Student: The target is a predicted transcriptional regulator from Oligella urethralis, possibly a single domain of it: MNKIHRMDSKEKIIKRSGDELSNALDPNGLYRWKELEEHLPIGRDFWHRRVKQGKAPSPIRIGTRCTLWRGSDVMEWLKNPETYQAPG

The starting design is a 91-residue minibinder: SEAERRLFREIMAEAREFVDKYLPLDPEQREFVLSHFRHFSKFFVKGLLSREFIRWFIRSTLPDLKSLFPEVSDEVVEELRKLMEYVFLNN

Structure prediction before any mutation:
Amino acid sequence: MNKIHRMDSKEKIIKRSGDELSNALDPNGLYRWKELEEHLPIGRDFWHRRVKQGKAPSPIRIGTRCTLWRGSDVMEWLKNPETYQAPG
Amino acid sequence: SEAERRLFREIMAEAREFVDKYLPLDPEQREFVLSHFRHFSKFFVKGLLSREFIRWFIRSTLPDLKSLFPEVSDEVVEELRKLMEYVFLNN
């Protein structure tokens, strides 16, 4: 198959969009991980490891079985995930 | 879109071929690598990821692999890094 078509397609997609991942999130929304997973390019283990380390937003826990993340916190993380520090 | 689906198939075909031909991975390690490629590629082909986010993902994923599978050699990890950079950052 034609290499030119493959490279053109990849470049077009990269150039059309940039940091638009946050646009799918509601800053006032509360999200379970199953819902966030649909909007984030990473898996559960990747996320929870960073949450435990303070390198991703701390969850909001309601009762014993409901764990949520605030959309605005996730959006802040998406801006600079490498340098993100969960508020103390 | 049709272009996004085509690119996704091309990425996955290339990743599977490289992994199967050049990386001595057992089935569990292979599935870890390919599942990460698959999930990340779904967002990549839609143009939702900045180059900086992609670089961070690459830097972060490889230590996770090594932590979960310490028996994977540093050489294999380096070859995987090169593949990810080629596929997702191709300049």

Where do they meet?

Tutor: Binder helices 2 and 3 cover the target's Leu21, Pro41, Ile42, Phe46 and Trp77, with charged target residues Arg49, Arg50 and Glu82 alongside. All structures and effects here are computed predictions, not measurements. Each step mutates the current lead, initially this design.

Student: Is p.Asp64Asn better, worse or the same?

Tutor: Worse, by prediction. Asp64, in helix 3, forms salt bridges with the target's Arg49 and Arg50. Asparagine is similar in size but uncharged, and no reliable pose emerges, suggesting the charge contributes.

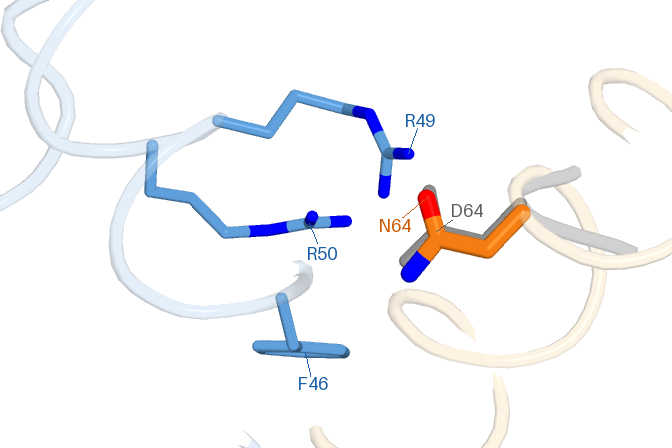
p.Asp64Asn overlaid on the earlier pose near target Arg49 and Arg50, with the old side chain gray, the new orange and target residues blue. Dashes in these pictures mark polar contacts in a single prediction; the text goes by what most predictions agree on, which may be fewer bonds.

Student: What should I expect from p.Lys46Ile?

Tutor: Likely comparable binding. Neither residue at this helix 2 position holds a steady contact, though the pose shifts and binder His39 gains contact with target Gly43.

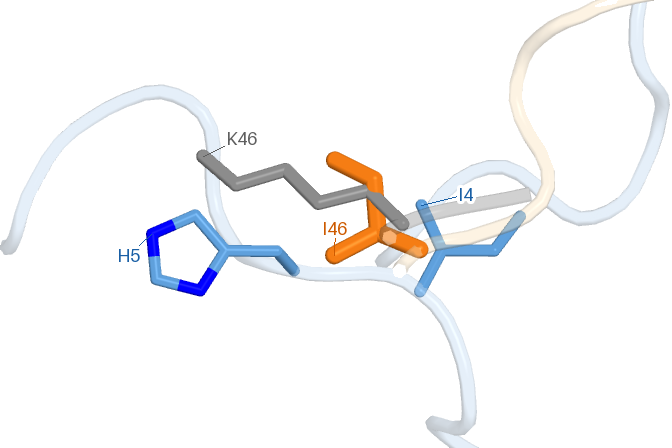
p.Lys46Ile near target Ile4 and His5, with the old binder overlaid on the new pose.

Student: What's the verdict on p.Arg6Pro?

Tutor: Neutral, as modelled. Neither residue at this helix 1 position engages the target steadily. The pose moves: binder Ser50 meets target Ser17, while binder Phe53 leaves target Trp77 and Leu78.

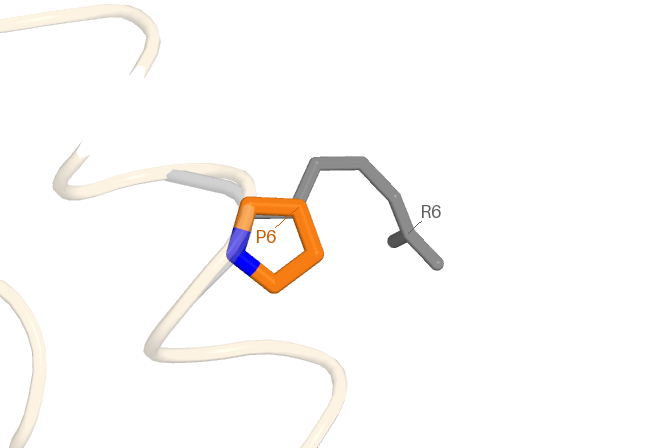
p.Arg6Pro, with the old binder overlaid on the new pose and no target residue close enough to draw.

Student: Would p.Asp64Val bind any differently?

Tutor: Yes, more weakly, in the prediction. Hydrophobic valine cannot replace aspartate's salt bridges to the target arginines, and the pose becomes uncertain.

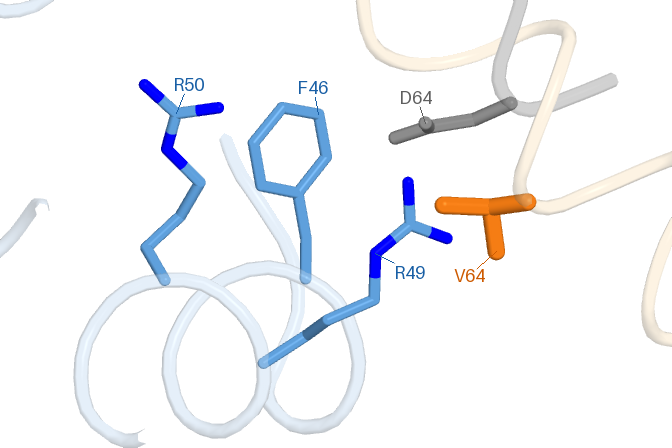
p.Asp64Val beside target Phe46, Arg49 and Arg50.

Student: What does p.Phe43Arg do?

Tutor: Predicted binding weakens, with no dependable pose. Phe43, in helix 2, rests against the target's Leu21 and the stretch from Glu38 to Pro41. A flexible, charged chain probably suits that patch poorly.

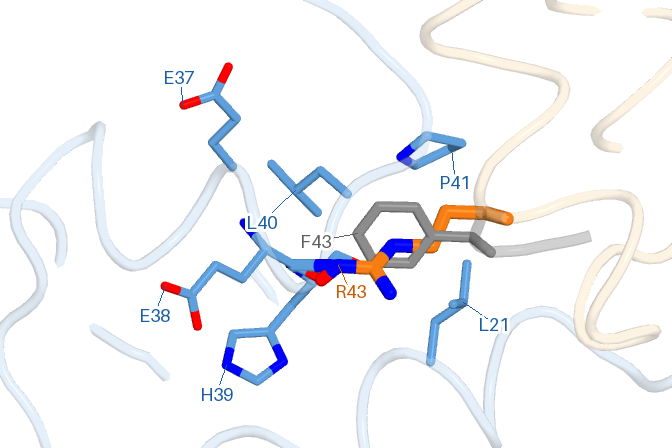
p.Phe43Arg beside target Leu21 and Glu37 through Pro41.

Student: Is p.Glu52Lys better, worse or no different?

Tutor: Better, by prediction, and it becomes the current lead. Glu52, in helix 3, has no steady partner, whereas lysine hydrogen-bonds to target Asn80. Packing changes too: binder Phe53 trades target Trp77 for Leu21, and binder Thr61 reaches target Phe46. The bond alone may therefore not explain the gain.

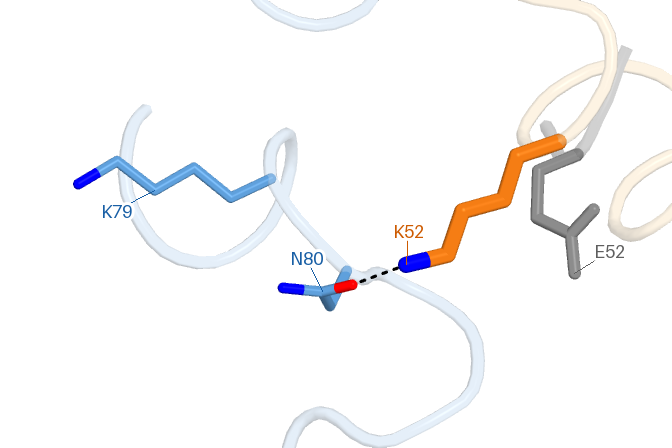
p.Glu52Lys beside target Lys79 and Asn80.

Student: What is the expected outcome of p.His39Met?

Tutor: Likely severely impaired binding, with no trustworthy pose. Binder His39, in helix 2, hydrogen-bonds to the backbone of target Leu40 and lies against Pro41 and Ile42. Methionine lacks the polar ring that seems to fit this loop.

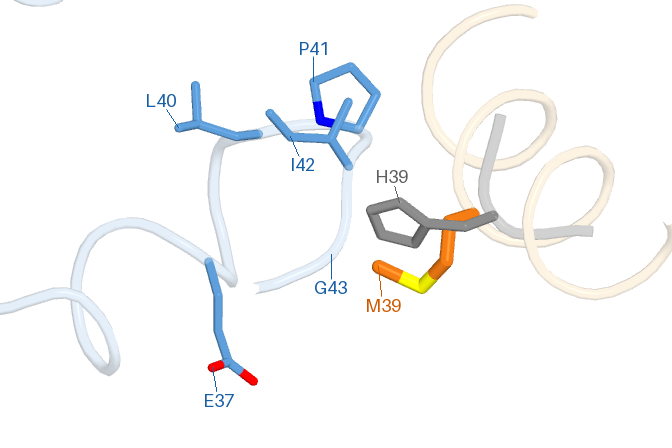
p.His39Met beside target Leu40 through Gly43.

Student: And the verdict on p.Leu7Tyr + p.Glu10Tyr?

Tutor: Neutral for predicted binding. In helix 1, position 7 exchanges target Ile13 for Glu11. Glu10 only grazes target Met7 and Ser9, while Tyr10 contacts Met7 and Glu11 and hydrogen-bonds to Met7's backbone. These additions bring no net benefit.

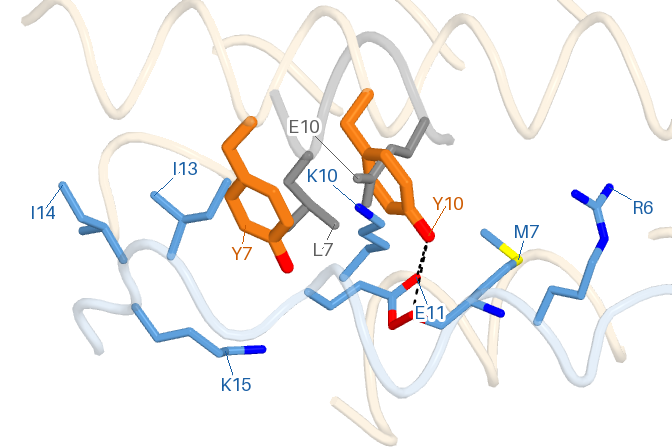
p.Leu7Tyr + p.Glu10Tyr near target Met7, Glu11 and Ile13.

Student: Would p.Phe43His change binding?

Tutor: Yes, it is predicted to be much weaker, and the pose is unresolved. Histidine keeps a ring, but a smaller, more polar one, presumably a poor match for target Leu21 and Pro41.

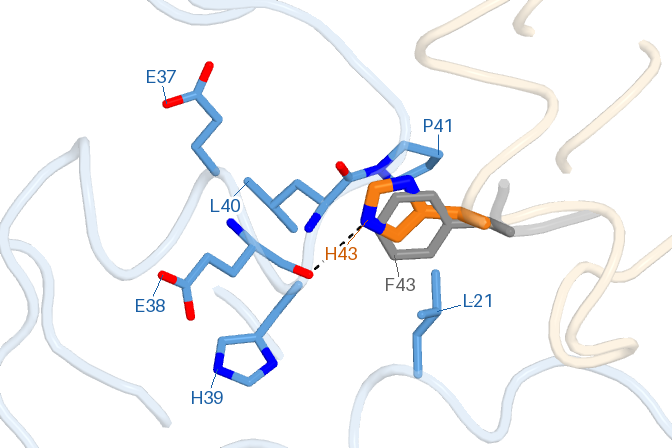
p.Phe43His beside target Leu21 and Glu37 through Pro41.

Student: What follows from p.Trp56Tyr?

Tutor: Computed binding becomes much stronger, making this the current lead. Trp56, in helix 3, touches target Trp77, Pro81 and Glu82. Tyrosine keeps these and adds Phe46, so the smaller ring may fit better. Binder Lys52 also bonds to target Lys79's backbone and binder Phe53 regains target Trp77, while the Phe53 and Thr61 contacts gained earlier disappear.

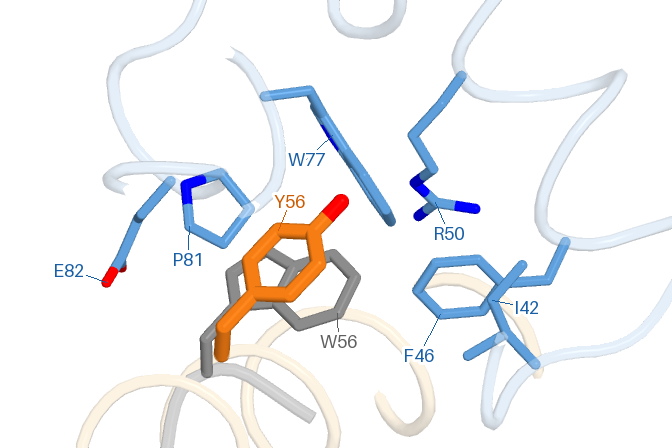
p.Trp56Tyr among target Phe46, Trp77, Pro81 and Glu82.

Student: Is p.Phe43Tyr + p.Phe88Trp better, worse or the same?

Tutor: Worse, as modelled. Tyr43 hydrogen-bonds to the backbone of target Glu37 and Glu38 but loses Leu21. Position 88, in helix 4, has no steady contact either way. Added polarity at 43 is a plausible cause, though the mutations aren't separated.

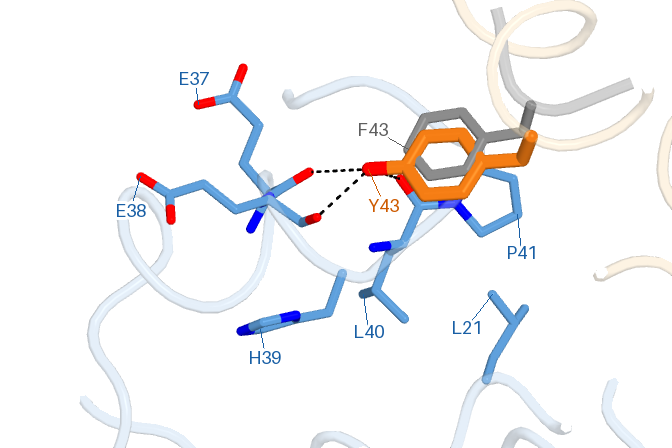
p.Phe43Tyr beside target Leu21, Glu37 and Glu38.

Student: What should I expect from p.Leu49Thr + p.Asp64Tyr?

Tutor: Likely greatly impaired binding, without a credible pose. Leu49, in a binder loop, covers target Leu21 and Pro41, and threonine is shorter and more polar. Tyr64 cannot form aspartate's salt bridges. Either could be responsible.

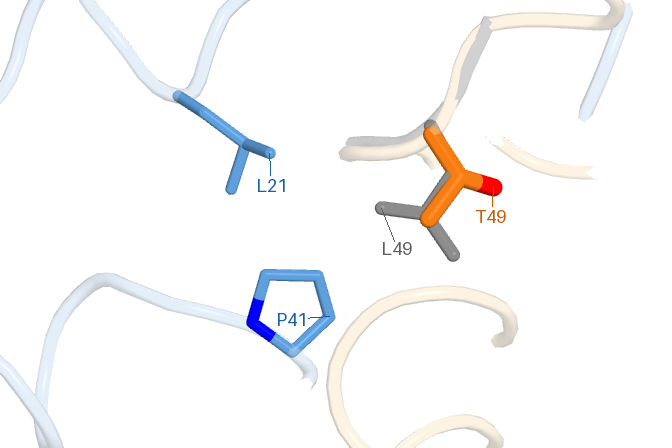
p.Leu49Thr overlaid on the earlier pose beside target Leu21 and Pro41.

Student: What's the verdict on p.Phe40Leu + p.Ser67Glu?

Tutor: Favourable: predicted binding improves, and both enter the current lead. In helix 2, leucine only brushes target Pro41, where phenylalanine packs against it. In helix 3, glutamate replaces an unengaged serine and forms a salt bridge with target Arg49. Binder His39 also gains target Gly43. The added charge looks useful, but neither mutation is tested alone.

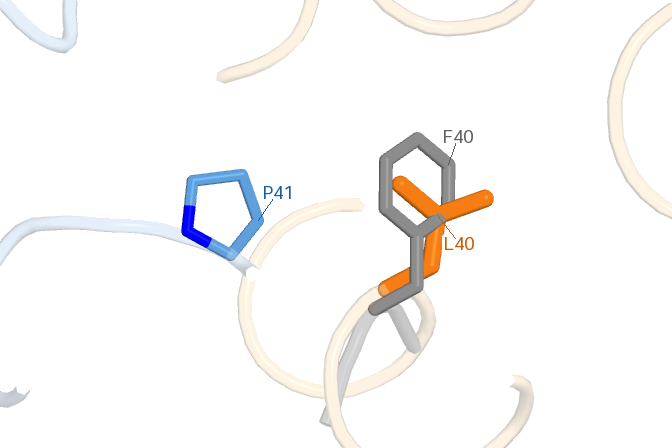
p.Phe40Leu beside target Pro41.

Student: Would p.Phe53Met bind any differently?

Tutor: Yes, far more weakly, by prediction. Phe53, in helix 3, spans target Pro41, Trp77, Leu78 and Pro81. Methionine retains only Pro81, suggesting this hydrophobic surface needs a broad ring.

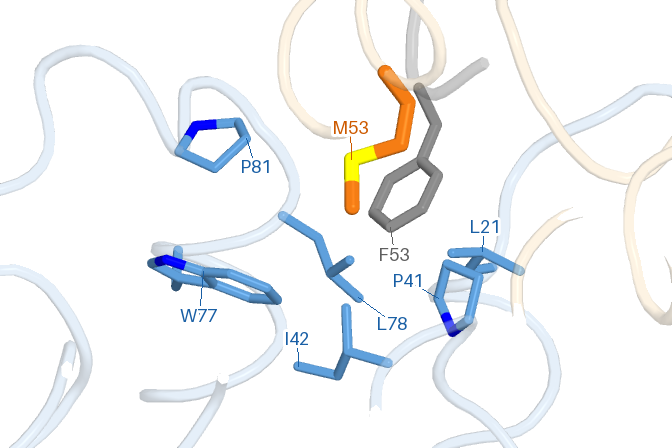
p.Phe53Met among target Pro41, Trp77, Leu78 and Pro81.

Student: What consequence does p.Leu7Trp have?

Tutor: Essentially none for predicted binding. Leu7 has no steady contact in the current lead. Tryptophan reaches target Ile14, but this helix 1 position seems peripheral.

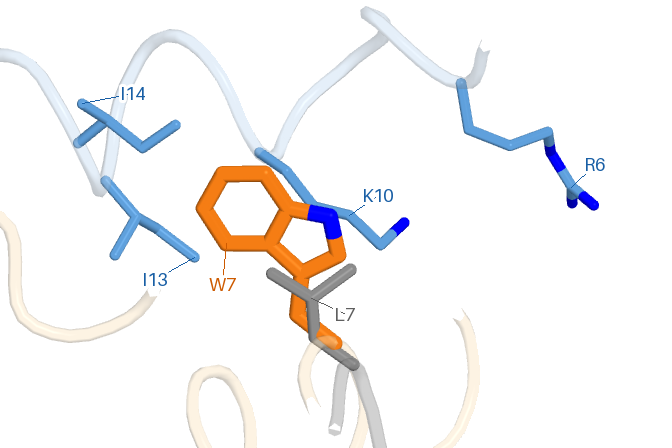
p.Leu7Trp near target Lys10, Ile13 and Ile14.

Student: Is p.Phe53Ile + p.Arg59Lys better, worse or no different?

Tutor: Far worse, as computed. Lys59, in helix 3, preserves arginine's salt bridge to target Glu82. Ile53 keeps target Leu78 and Pro81 but loses Pro41 and Trp77, which binder Phe57 picks up. The methionine result points to the missing ring, although Lys59 may contribute.

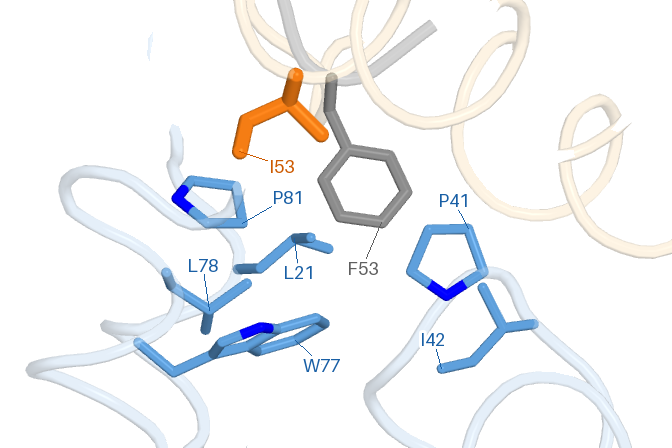
p.Phe53Ile among target Pro41, Trp77, Leu78 and Pro81.

Student: What is the expected outcome of p.Asp64Glu?

Tutor: Likely badly impaired binding. Glutamate keeps the salt bridges to target Arg49 and Arg50, so the contacts don't explain it. Perhaps aspartate's shorter length matters alongside its charge.

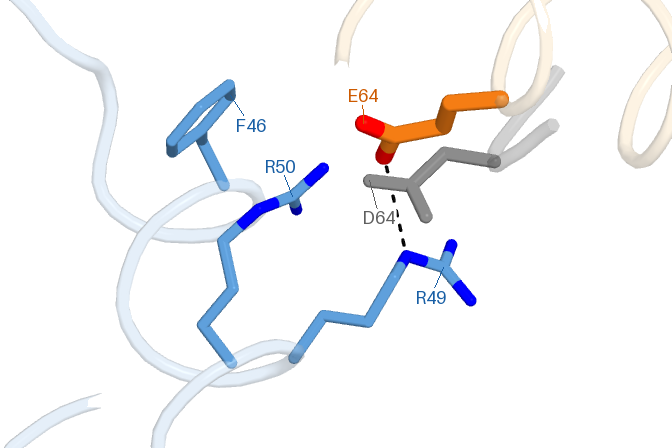
p.Asp64Glu beside target Phe46, Arg49 and Arg50.

Student: And the verdict on p.Lys52Glu?

Tutor: Neutral, by prediction, so Lys52 stays. The reversal removes hydrogen bonds to target Lys79 and Asn80, while binder Glu14 and Phe44 gain contacts near the target's N-terminus. Lysine's earlier advantage apparently depends on the surrounding design.

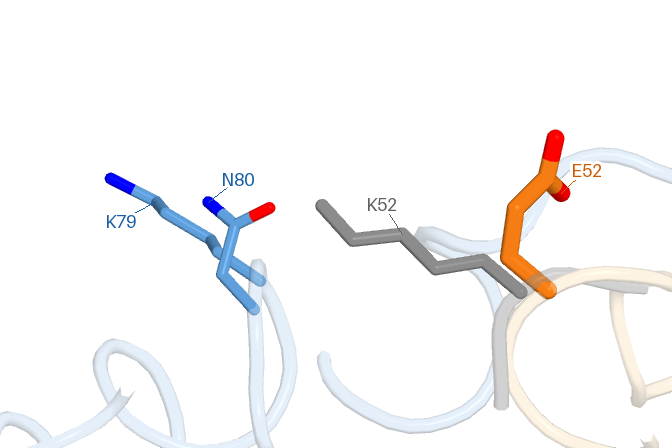
p.Lys52Glu beside target Lys79 and Asn80.

Student: Which design is best overall?

Tutor: The one carrying p.Phe40Leu + p.Glu52Lys + p.Trp56Tyr + p.Ser67Glu, with a confidently modelled interface and far better predicted binding than the start: SEAERRLFREIMAEAREFVDKYLPLDPEQREFVLSHFRHLSKFFVKGLLSRKFIRYFIRSTLPDLKELFPEVSDEVVEELRKLMEYVFLNN

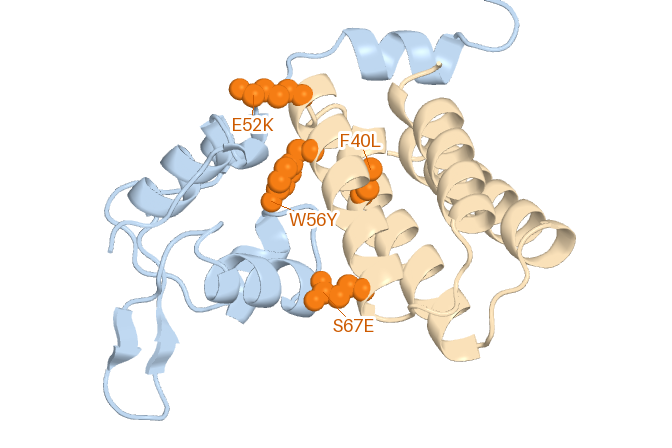
The final complex, with the target pale blue, the binder pale orange and the mutated side chains as orange spheres.

Student: What does this target want from a binder?

Tutor: The predictions favor an aromatic centre: binder Phe43 against target Leu21 and Pro41, binder Phe53 across target Pro41, Trp77, Leu78 and Pro81, and tyrosine rather than tryptophan at 56, by target Phe46 and Trp77. Binder Leu49 and Phe57 extend that hydrophobic face, and binder His39 suits the loop around target Ile42.

At the edge they favor complementary charges, especially binder Asp64 facing target Arg49 and Arg50. Binder Glu67 also pairs with Arg49, and binder Arg59 with target Glu82, though their separate value is unproven. Binder Lys52 appears optional in the final design.

They argue against polar replacements at 43, losing the ring at 39 or 53, and replacing Asp64, even with glutamate. Larger rings on helix 1 add contacts without improving predicted binding.